# A nanobody against an XRE-family helix-turn-helix regulator

A glycine sits in a short loop between two helices of the target, a transcriptional regulator with an XRE-family HTH domain from Selenomonadales. With no side chain, it leaves its backbone open to a binder's approach.

Target sequence: MQLGDRLRQAREHRGLTQIQVKNATNINNKTLSNYENNISSPDPYTLKILADLYKVTTDWLICGKNNLLQSQLLPSMTISAEDLELLRKFKSLSEQKRKAIEILVFDKD

Starting nanobody (VHH) sequence: QVQLQESGGGLVQPGGSLRLSCAASGSSISTYWMGWYRQPPGKQREWVAKIKNDGGTVYADSVKGRFAISRDNAKNTVYLQMNDLKPEDTAVYYCNASTNDTESWGQGTQVTVSS

Co-folded model of the target and the binder:
Amino acid sequence: MQLGDRLRQAREHRGLTQIQVKNATNINNKTLSNYENNISSPDPYTLKILADLYKVTTDWLICGKNNLLQSQLLPSMTISAEDLELLRKFKSLSEQKRKAIEILVFDKD
Amino acid sequence: QVQLQESGGGLVQPGGSLRLSCAASGSSISTYWMGWYRQPPGKQREWVAKIKNDGGTVYADSVKGRFAISRDNAKNTVYLQMNDLKPEDTAVYYCNASTNDTESWGQGTQVTVSS
Repeated sequence: MQLGDRLRQAREHRGLTQIQVKNATNINNKTLSNYENNISSPDPYTLKILADLYKVTTDWLICGKNNLLQSQLLPSMTISAEDLELLRKFKSLSEQKRKAIEILVFDKD
Repeated sequence: QVQLQESGGGLVQPGGSLRLSCAASGSSISTYWMGWYRQPPGKQREWVAKIKNDGGTVYADSVKGRFAISRDNAKNTVYLQMNDLKPEDTAVYYCNASTNDTESWGQGTQVTVSS
């Protein structure tokens, strides 16, 4: 599944037509169609706008479900103090808060 | 160009029900994605429920389980059944018809939930 396929999937899951995306973001509906058909690719700024509108992460759009495991290079990277603190705070969250974050990250529904 | 006319709004007590109708004219709605939006007093218009041309539905979290959108392509009409209404559901409700190339709005119908 390529980036364009995930863009279409996320848009349709939100119940948005391409013209409704244009009206919300000013991204031309023909340009969006080209992104969704993998004819061209959005720049990072445009990708962020679409991710926010569709309530998905840019990591999910770029990497998908299977690529998330491959993009987690924690064993091969030096983990900063800030990264460790963020991970520790996430592990200390209540079950409700963890589920809320998981919904946002994985776009379930 | 499709034209949309909402009806069925009114005053209802909390816990009550209303059914909104959206009659379309000028074109068949069979290929359109249809939706209901609402604008609460002093707030921006927000999405409520959508129904795709294949019948698939999507609901906002705030109305899931209480509202039901349906379409009758033969009557060129879309409905919103609103159950268990709450004061926060008070808004002008708008019907929307959209394809990847076009979007049309109705004029709106007022729904007021107050005791």

All structures and binding outcomes here are computed predictions, untested by experiment. Numbering runs sequentially along each chain and follows no antibody scheme.

In the starting model, the binder's CDR1 and CDR2 meet the target around that glycine, Gly15. CDR3 follows the target from Thr17 into the next helix and reaches Asn29, while framework Tyr37 hydrogen-bonds to target Gln20. Each round mutates the current lead, the best design so far.

## CDR3 and the edge of the glycine loop

Round 1. If you make Asp101→Asn and Thr102→Asn in the binder's CDR3, predicted binding drops sharply. In the current lead, Asp101 hydrogen-bonds to target Asn29, and Thr102 only grazes target Ile19. The variant has no reliable pose, so its contacts are unknown. Asparagine keeps aspartate's shape without its charge, which may matter, but either mutation could be responsible.

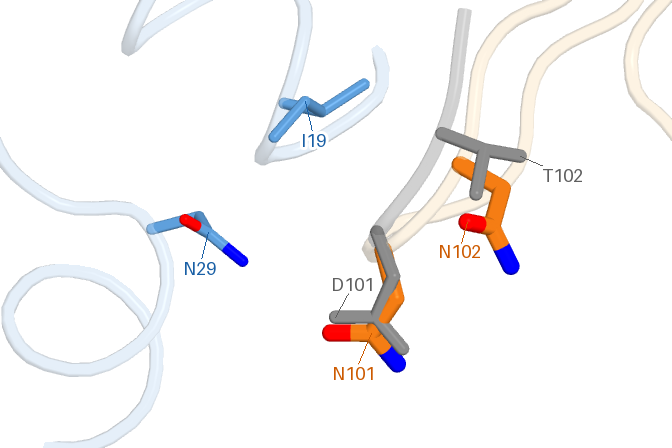
Asp101→Asn and Thr102→Asn beside target Ile19 and Asn29, with old side chains gray, new ones orange and target residues blue. Here and below, any dashes link polar atoms that lie close in one sampled model; the text goes by what most predictions agree on, which may be fewer bonds.

Round 2. Lys50→Arg in CDR2 with Asp101→Gly is likely a major setback. Lys50 lies against target Gly15 and hydrogen-bonds to the backbone of Arg14 and Gly15. Arginine keeps the charge with a broader tip, while glycine removes the side chain that reaches target Asn29. Either might explain why no convincing complex emerges.

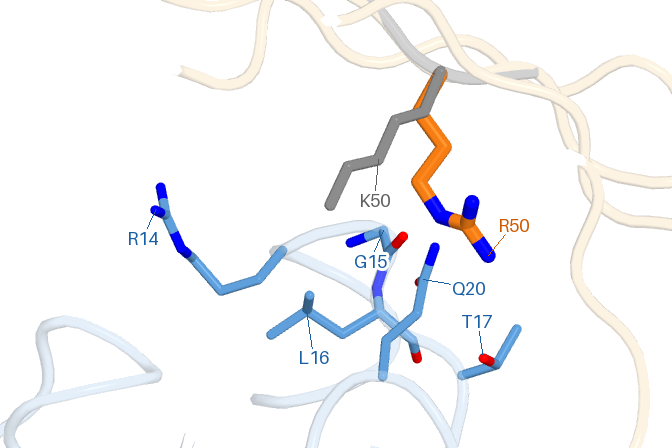
Lys50→Arg, overlaid on the earlier pose, near target Arg14, Gly15 and Leu16.

Round 3. In the variant with Ser98→Glu and Thr102→Trp, both in CDR3, the binder's predicted hold is much weaker. Ser98 hydrogen-bonds to target Thr17 and nestles against Thr17 and Gln20. The variant cannot be placed with confidence. Glutamate may be too long for that niche, though the bulky tryptophan could also interfere.

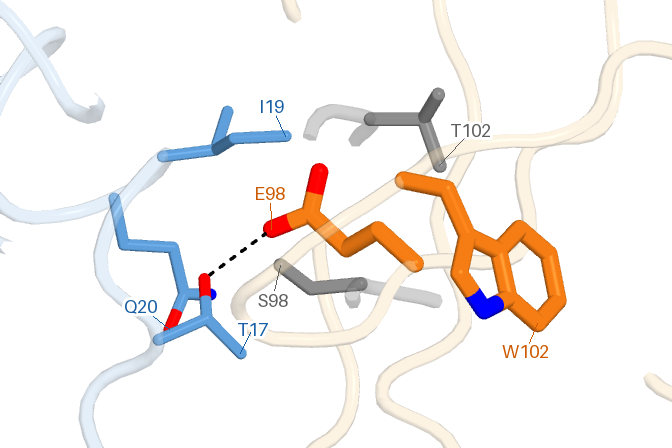
Ser98→Glu and Thr102→Trp with target Thr17, Ile19 and Gln20.

Round 4. If you make Lys50→His and Ser98→Asn, modelled binding falls steeply. No dependable pose remains. Histidine probably lacks lysine's reach to the target backbone at Arg14 and Gly15, and asparagine needs more room than serine beside target Thr17.

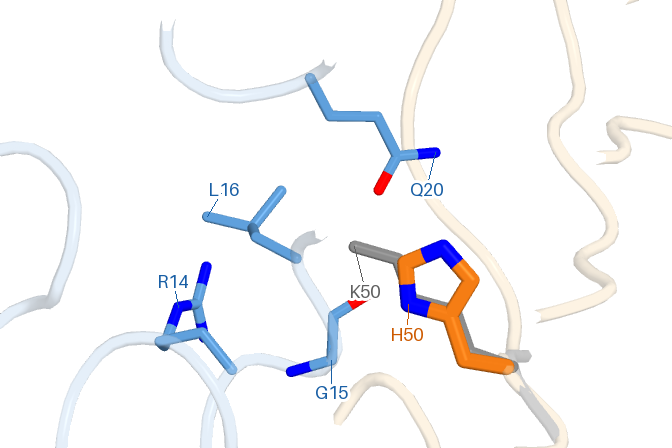
Lys50→His, overlaid on the earlier pose, near target Arg14, Gly15, Leu16 and Gln20.

Round 5. Ser98→His with Glu103→Leu, also in CDR3, is likely a large step back. Glu103 hydrogen-bonds to target Gln20 and Asn23, which leucine's hydrocarbon side chain cannot do. Histidine may also crowd target Thr17, but the variant's placement is too uncertain to tell.

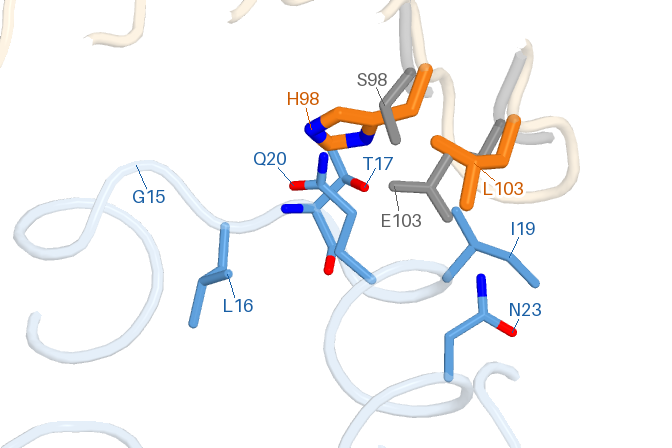
Ser98→His and Glu103→Leu, overlaid on the earlier pose, near target Thr17, Gln20 and Asn23.

Round 6. In the variant with Ser98→Ala and Thr102→Gly, the computed hold is weaker. Again there is no trustworthy pose. Alanine is small but lacks the hydroxyl that bonds to target Thr17, and glycine may loosen the loop. The starting design remains the current lead.

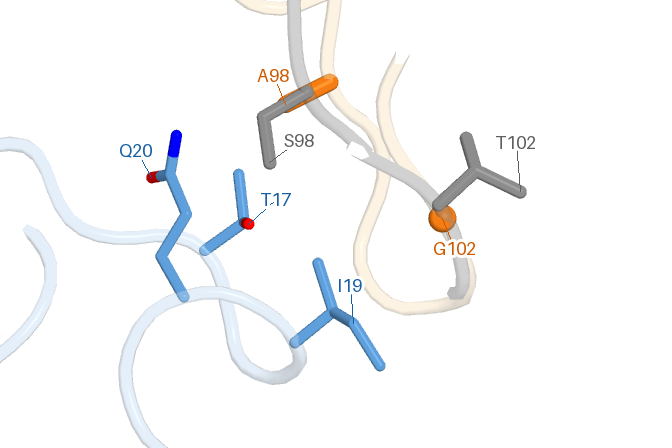
Ser98→Ala and Thr102→Gly with target Thr17, Ile19 and Gln20.

## The CDR1 ring and the middle of CDR3

Round 7. If you make Trp33→Tyr in CDR1 and Asn100→Asp in CDR3, predicted binding goes up. Tyrosine keeps tryptophan's packing against target Gly15, Leu16 and Thr17, while giving up Glu12. Like asparagine, Asp100 rests on target Gln18 and hydrogen-bonds to its backbone, and its own main chain bonds to target Ile19 and Asn29. Its charge adds a salt bridge to target Arg11. Binder Lys52 also settles against Gly15.

The smaller ring, the new charge or both may contribute. Both mutations pass into the current lead.

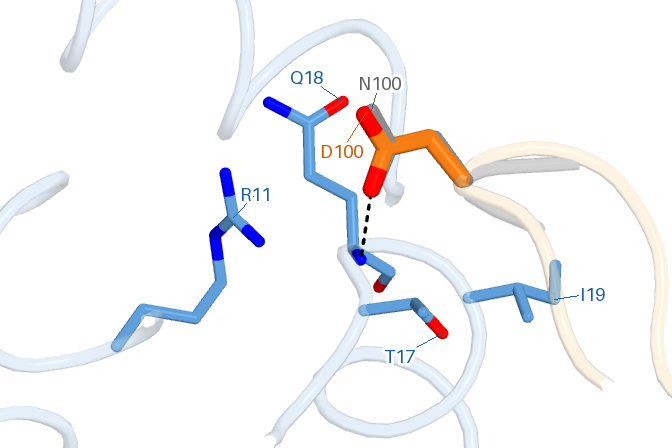
Asn100→Asp with target Arg11, Thr17, Gln18 and Ile19.

Round 8. Asp100→Glu with Asp101→Ser is likely a severe setback. In the current lead, Asp100 pairs with target Arg11, and Asp101 has a salt bridge to target Lys30 alongside its bond to Asn29. The variant yields no credible complex. Glutamate's extra length may spoil the fit at target Gln18, and serine cannot supply a charge.

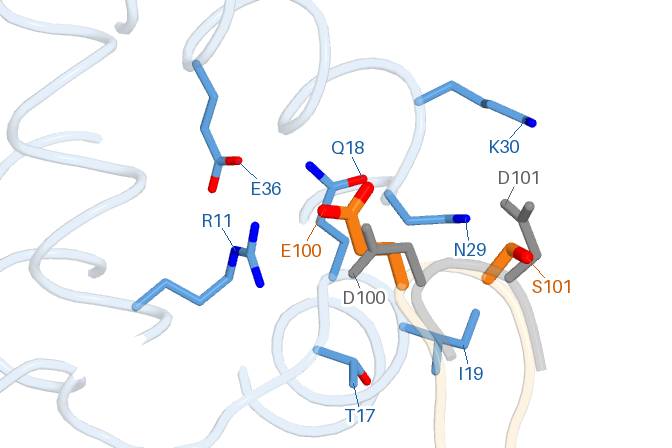
Asp100→Glu and Asp101→Ser, overlaid on the earlier pose, near target Arg11, Gln18, Asn29 and Lys30.

Round 9. In the variant with Ser98→Leu and Asp100→Phe, the expected hold is far weaker. Larger, nonpolar groups replace the side chains that hydrogen-bond to target Thr17 and Gln18. Crowding and unsatisfied polar partners are plausible causes, though there is no reliable pose to inspect.

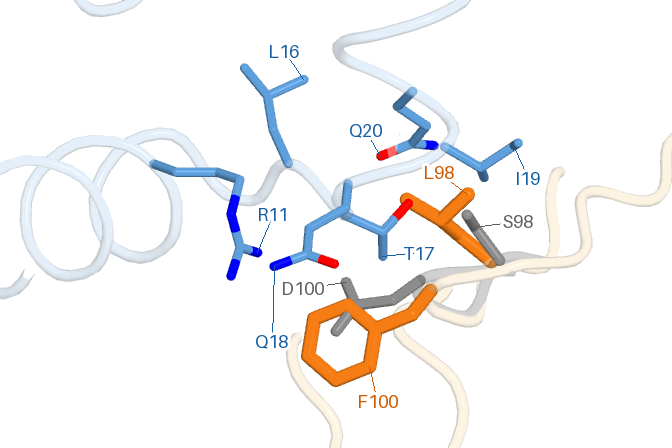
Ser98→Leu and Asp100→Phe, overlaid on the earlier pose, near target Arg11, Thr17, Gln18 and Gln20.

## CDR2 and CDR3 on either side of the loop

Round 10. If you make Lys50→Tyr and, in CDR3, Thr99→Met, computed binding goes down a long way. In the current lead, Lys50 simply rests against target Gly15, and Thr99 bonds to target Thr17 through its main chain. The variant's position is unresolved. Methionine could in principle keep that bond, so added bulk at either site is a reasonable suspect.

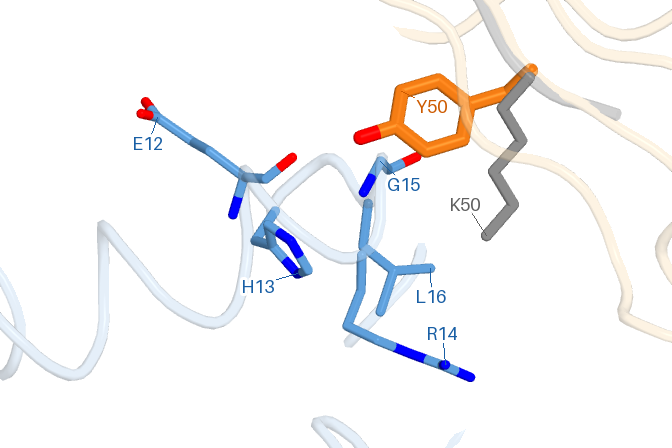
Lys50→Tyr, overlaid on the earlier pose, near target Glu12 through Leu16.

Round 11. Val58→Asn in CDR2 with Thr99→Asp is likely a setback. Both valine and asparagine only brush target His13, Arg14 and Gly15, and Asp99 keeps the main-chain bond to target Thr17. Elsewhere, binder Lys50 gains a hydrogen bond to the Gly15 backbone, while binder Tyr37 loses its bond to target Gln20. That trade may be unfavorable, but contacts at the mutated sites offer no explanation.

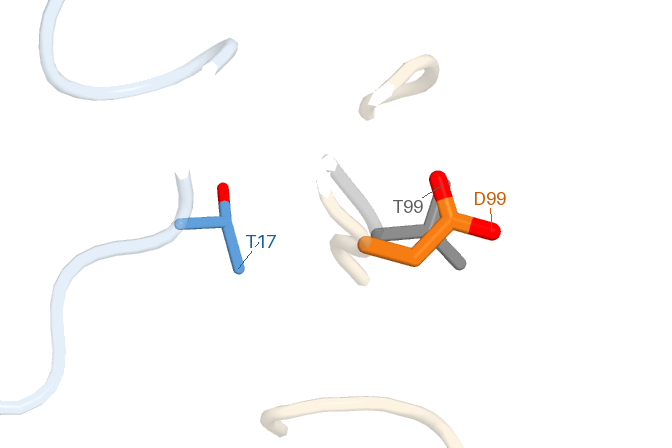
Thr99→Asp beside target Thr17.

Round 12. In the variant with Lys52→Val in CDR2 and Asp101→Gly, the modelled hold is much weaker. Lys52 lies against target Gly15 and hydrogen-bonds to the backbone of Glu12. Valine's short, nonpolar side chain cannot make that bond, and glycine has nothing to extend toward target Asn29 or Lys30. No clear pose emerges, and the round 7 design remains the current lead.

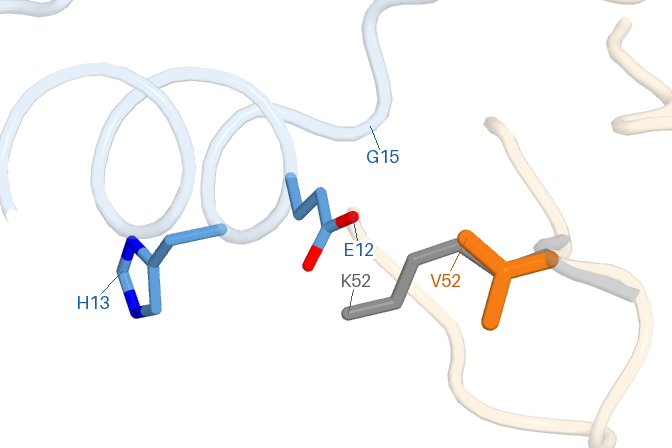
Lys52→Val, overlaid on the earlier pose, near target Glu12, His13 and Gly15.

Round 13. If you make Lys50→Thr and Asp100→Asn, predicted binding rises. Threonine keeps the contact with target Gly15. The restored asparagine loses the salt bridge to target Arg11 but retains the bonds to Gln18, Ile19 and Asn29. Binder Glu103 also loses its hydrogen bond to target Gln20.

These contacts do not explain the gain. One possibility is that compact, neutral threonine costs less to bury than a lysine with no hydrogen bond to the target. Both mutations enter the current lead.

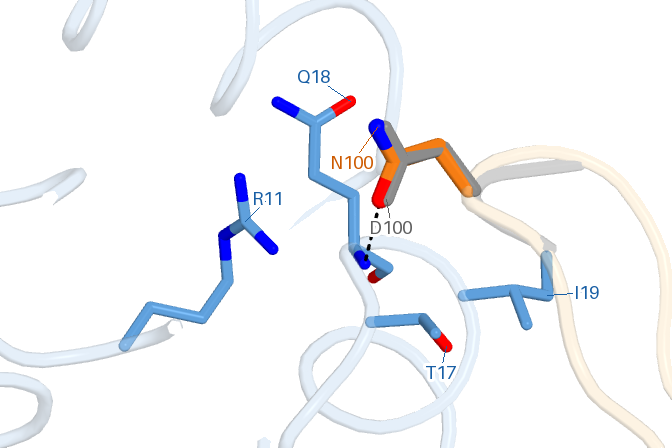
Asp100→Asn with target Arg11, Thr17, Gln18 and Ile19.

## Around target Asn29 and Thr17

Round 14. Asp101→Leu with Thr102→Lys is likely a step back. Leucine only skims target Ile19 and Asn29, and lysine, like threonine, hardly meets Ile19. The lost hydrogen bond from Asp101 to target Asn29 is the most apparent candidate for the decline.

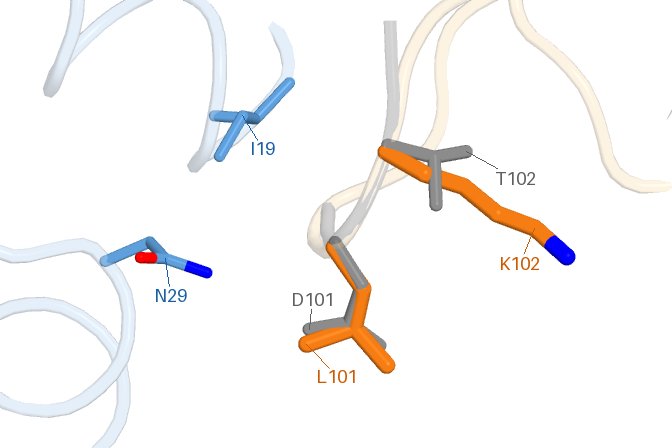
Asp101→Leu and Thr102→Lys with target Ile19 and Asn29.

Round 15. In the variant with Ser98→Arg and Asp101→Arg, the predicted hold is far weaker. Long, positive side chains replace the short hydrogen-bond partners of target Thr17 and Asn29, and no dependable complex results. Crowding, or repulsion from target Lys30, could be involved.

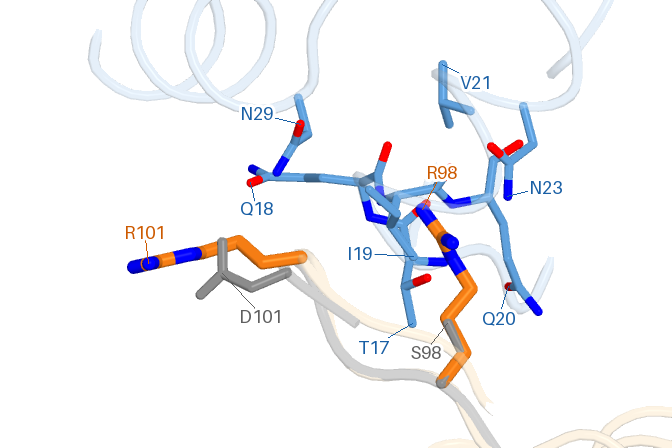
Ser98→Arg and Asp101→Arg, overlaid on the earlier pose, near target Thr17, Gln20 and Asn29.

Round 16. If you make Tyr33→Phe and Thr102→Ile, expected binding goes down. Phenylalanine covers target Gly15, Leu16 and Thr17 as tyrosine does, and isoleucine stays at the fringe of target Ile19. Each mutation removes a hydroxyl, but the unchanged contacts leave the result unexplained.

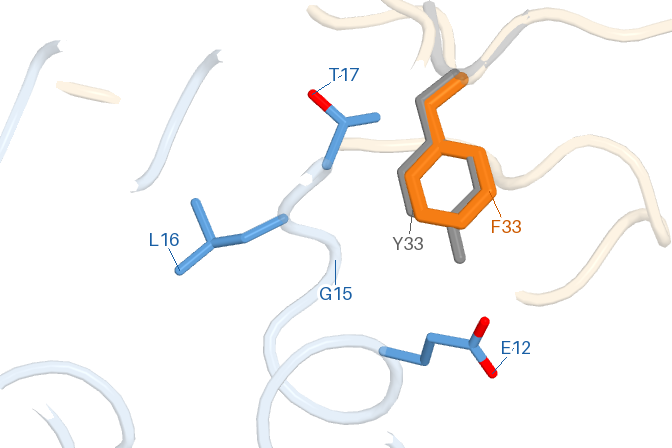
Tyr33→Phe with target Glu12, Gly15, Leu16 and Thr17.

## The whole interface

The best design overall comes from round 13 and differs from the start by Trp33→Tyr and Lys50→Thr. It is predicted to bind far better than the starting nanobody, with moderate confidence in the modelled interface.

Final sequence: QVQLQESGGGLVQPGGSLRLSCAASGSSISTYYMGWYRQPPGKQREWVATIKNDGGTVYADSVKGRFAISRDNAKNTVYLQMNDLKPEDTAVYYCNASTNDTESWGQGTQVTVSS

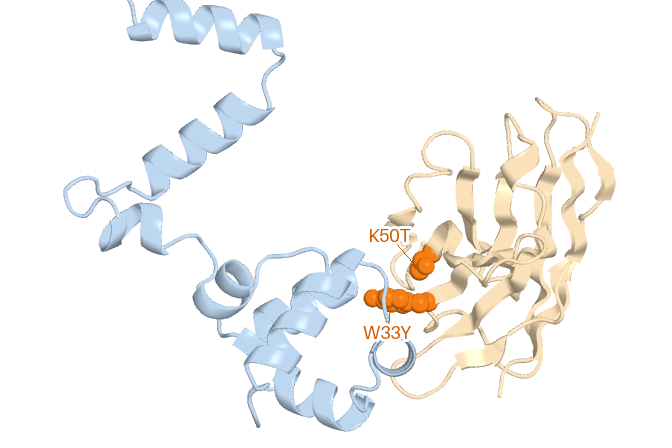
The final complex, with the target pale blue, the binder pale orange and the side chains changed from the start as orange spheres.

Every round pairs mutations, so preferences at single positions are inferences. Over the target's Gly15 loop, the predictions favor tyrosine at binder position 33 together with compact threonine at 50, while Lys52 reaches the backbone of target Glu12.

Along CDR3, they favor short, polar side chains: Ser98 for target Thr17, Asn100 for target Gln18 and Asp101 for target Asn29. Aspartate also fits at 100, though the best design does without its salt bridge. Binder Tyr37 and Asn96 supply hydrogen bonds to target Gln20, and binder Glu103 bonds to target Asn23.

The predictions disfavor variants that put arginine or a ring at binder position 50, replace Ser98 or Asp101, enlarge residue 100, or make 52 or 103 nonpolar. Overall, they favor an aromatic ring over the glycine loop and a closely fitting network of hydrogen bonds along the neighboring helices.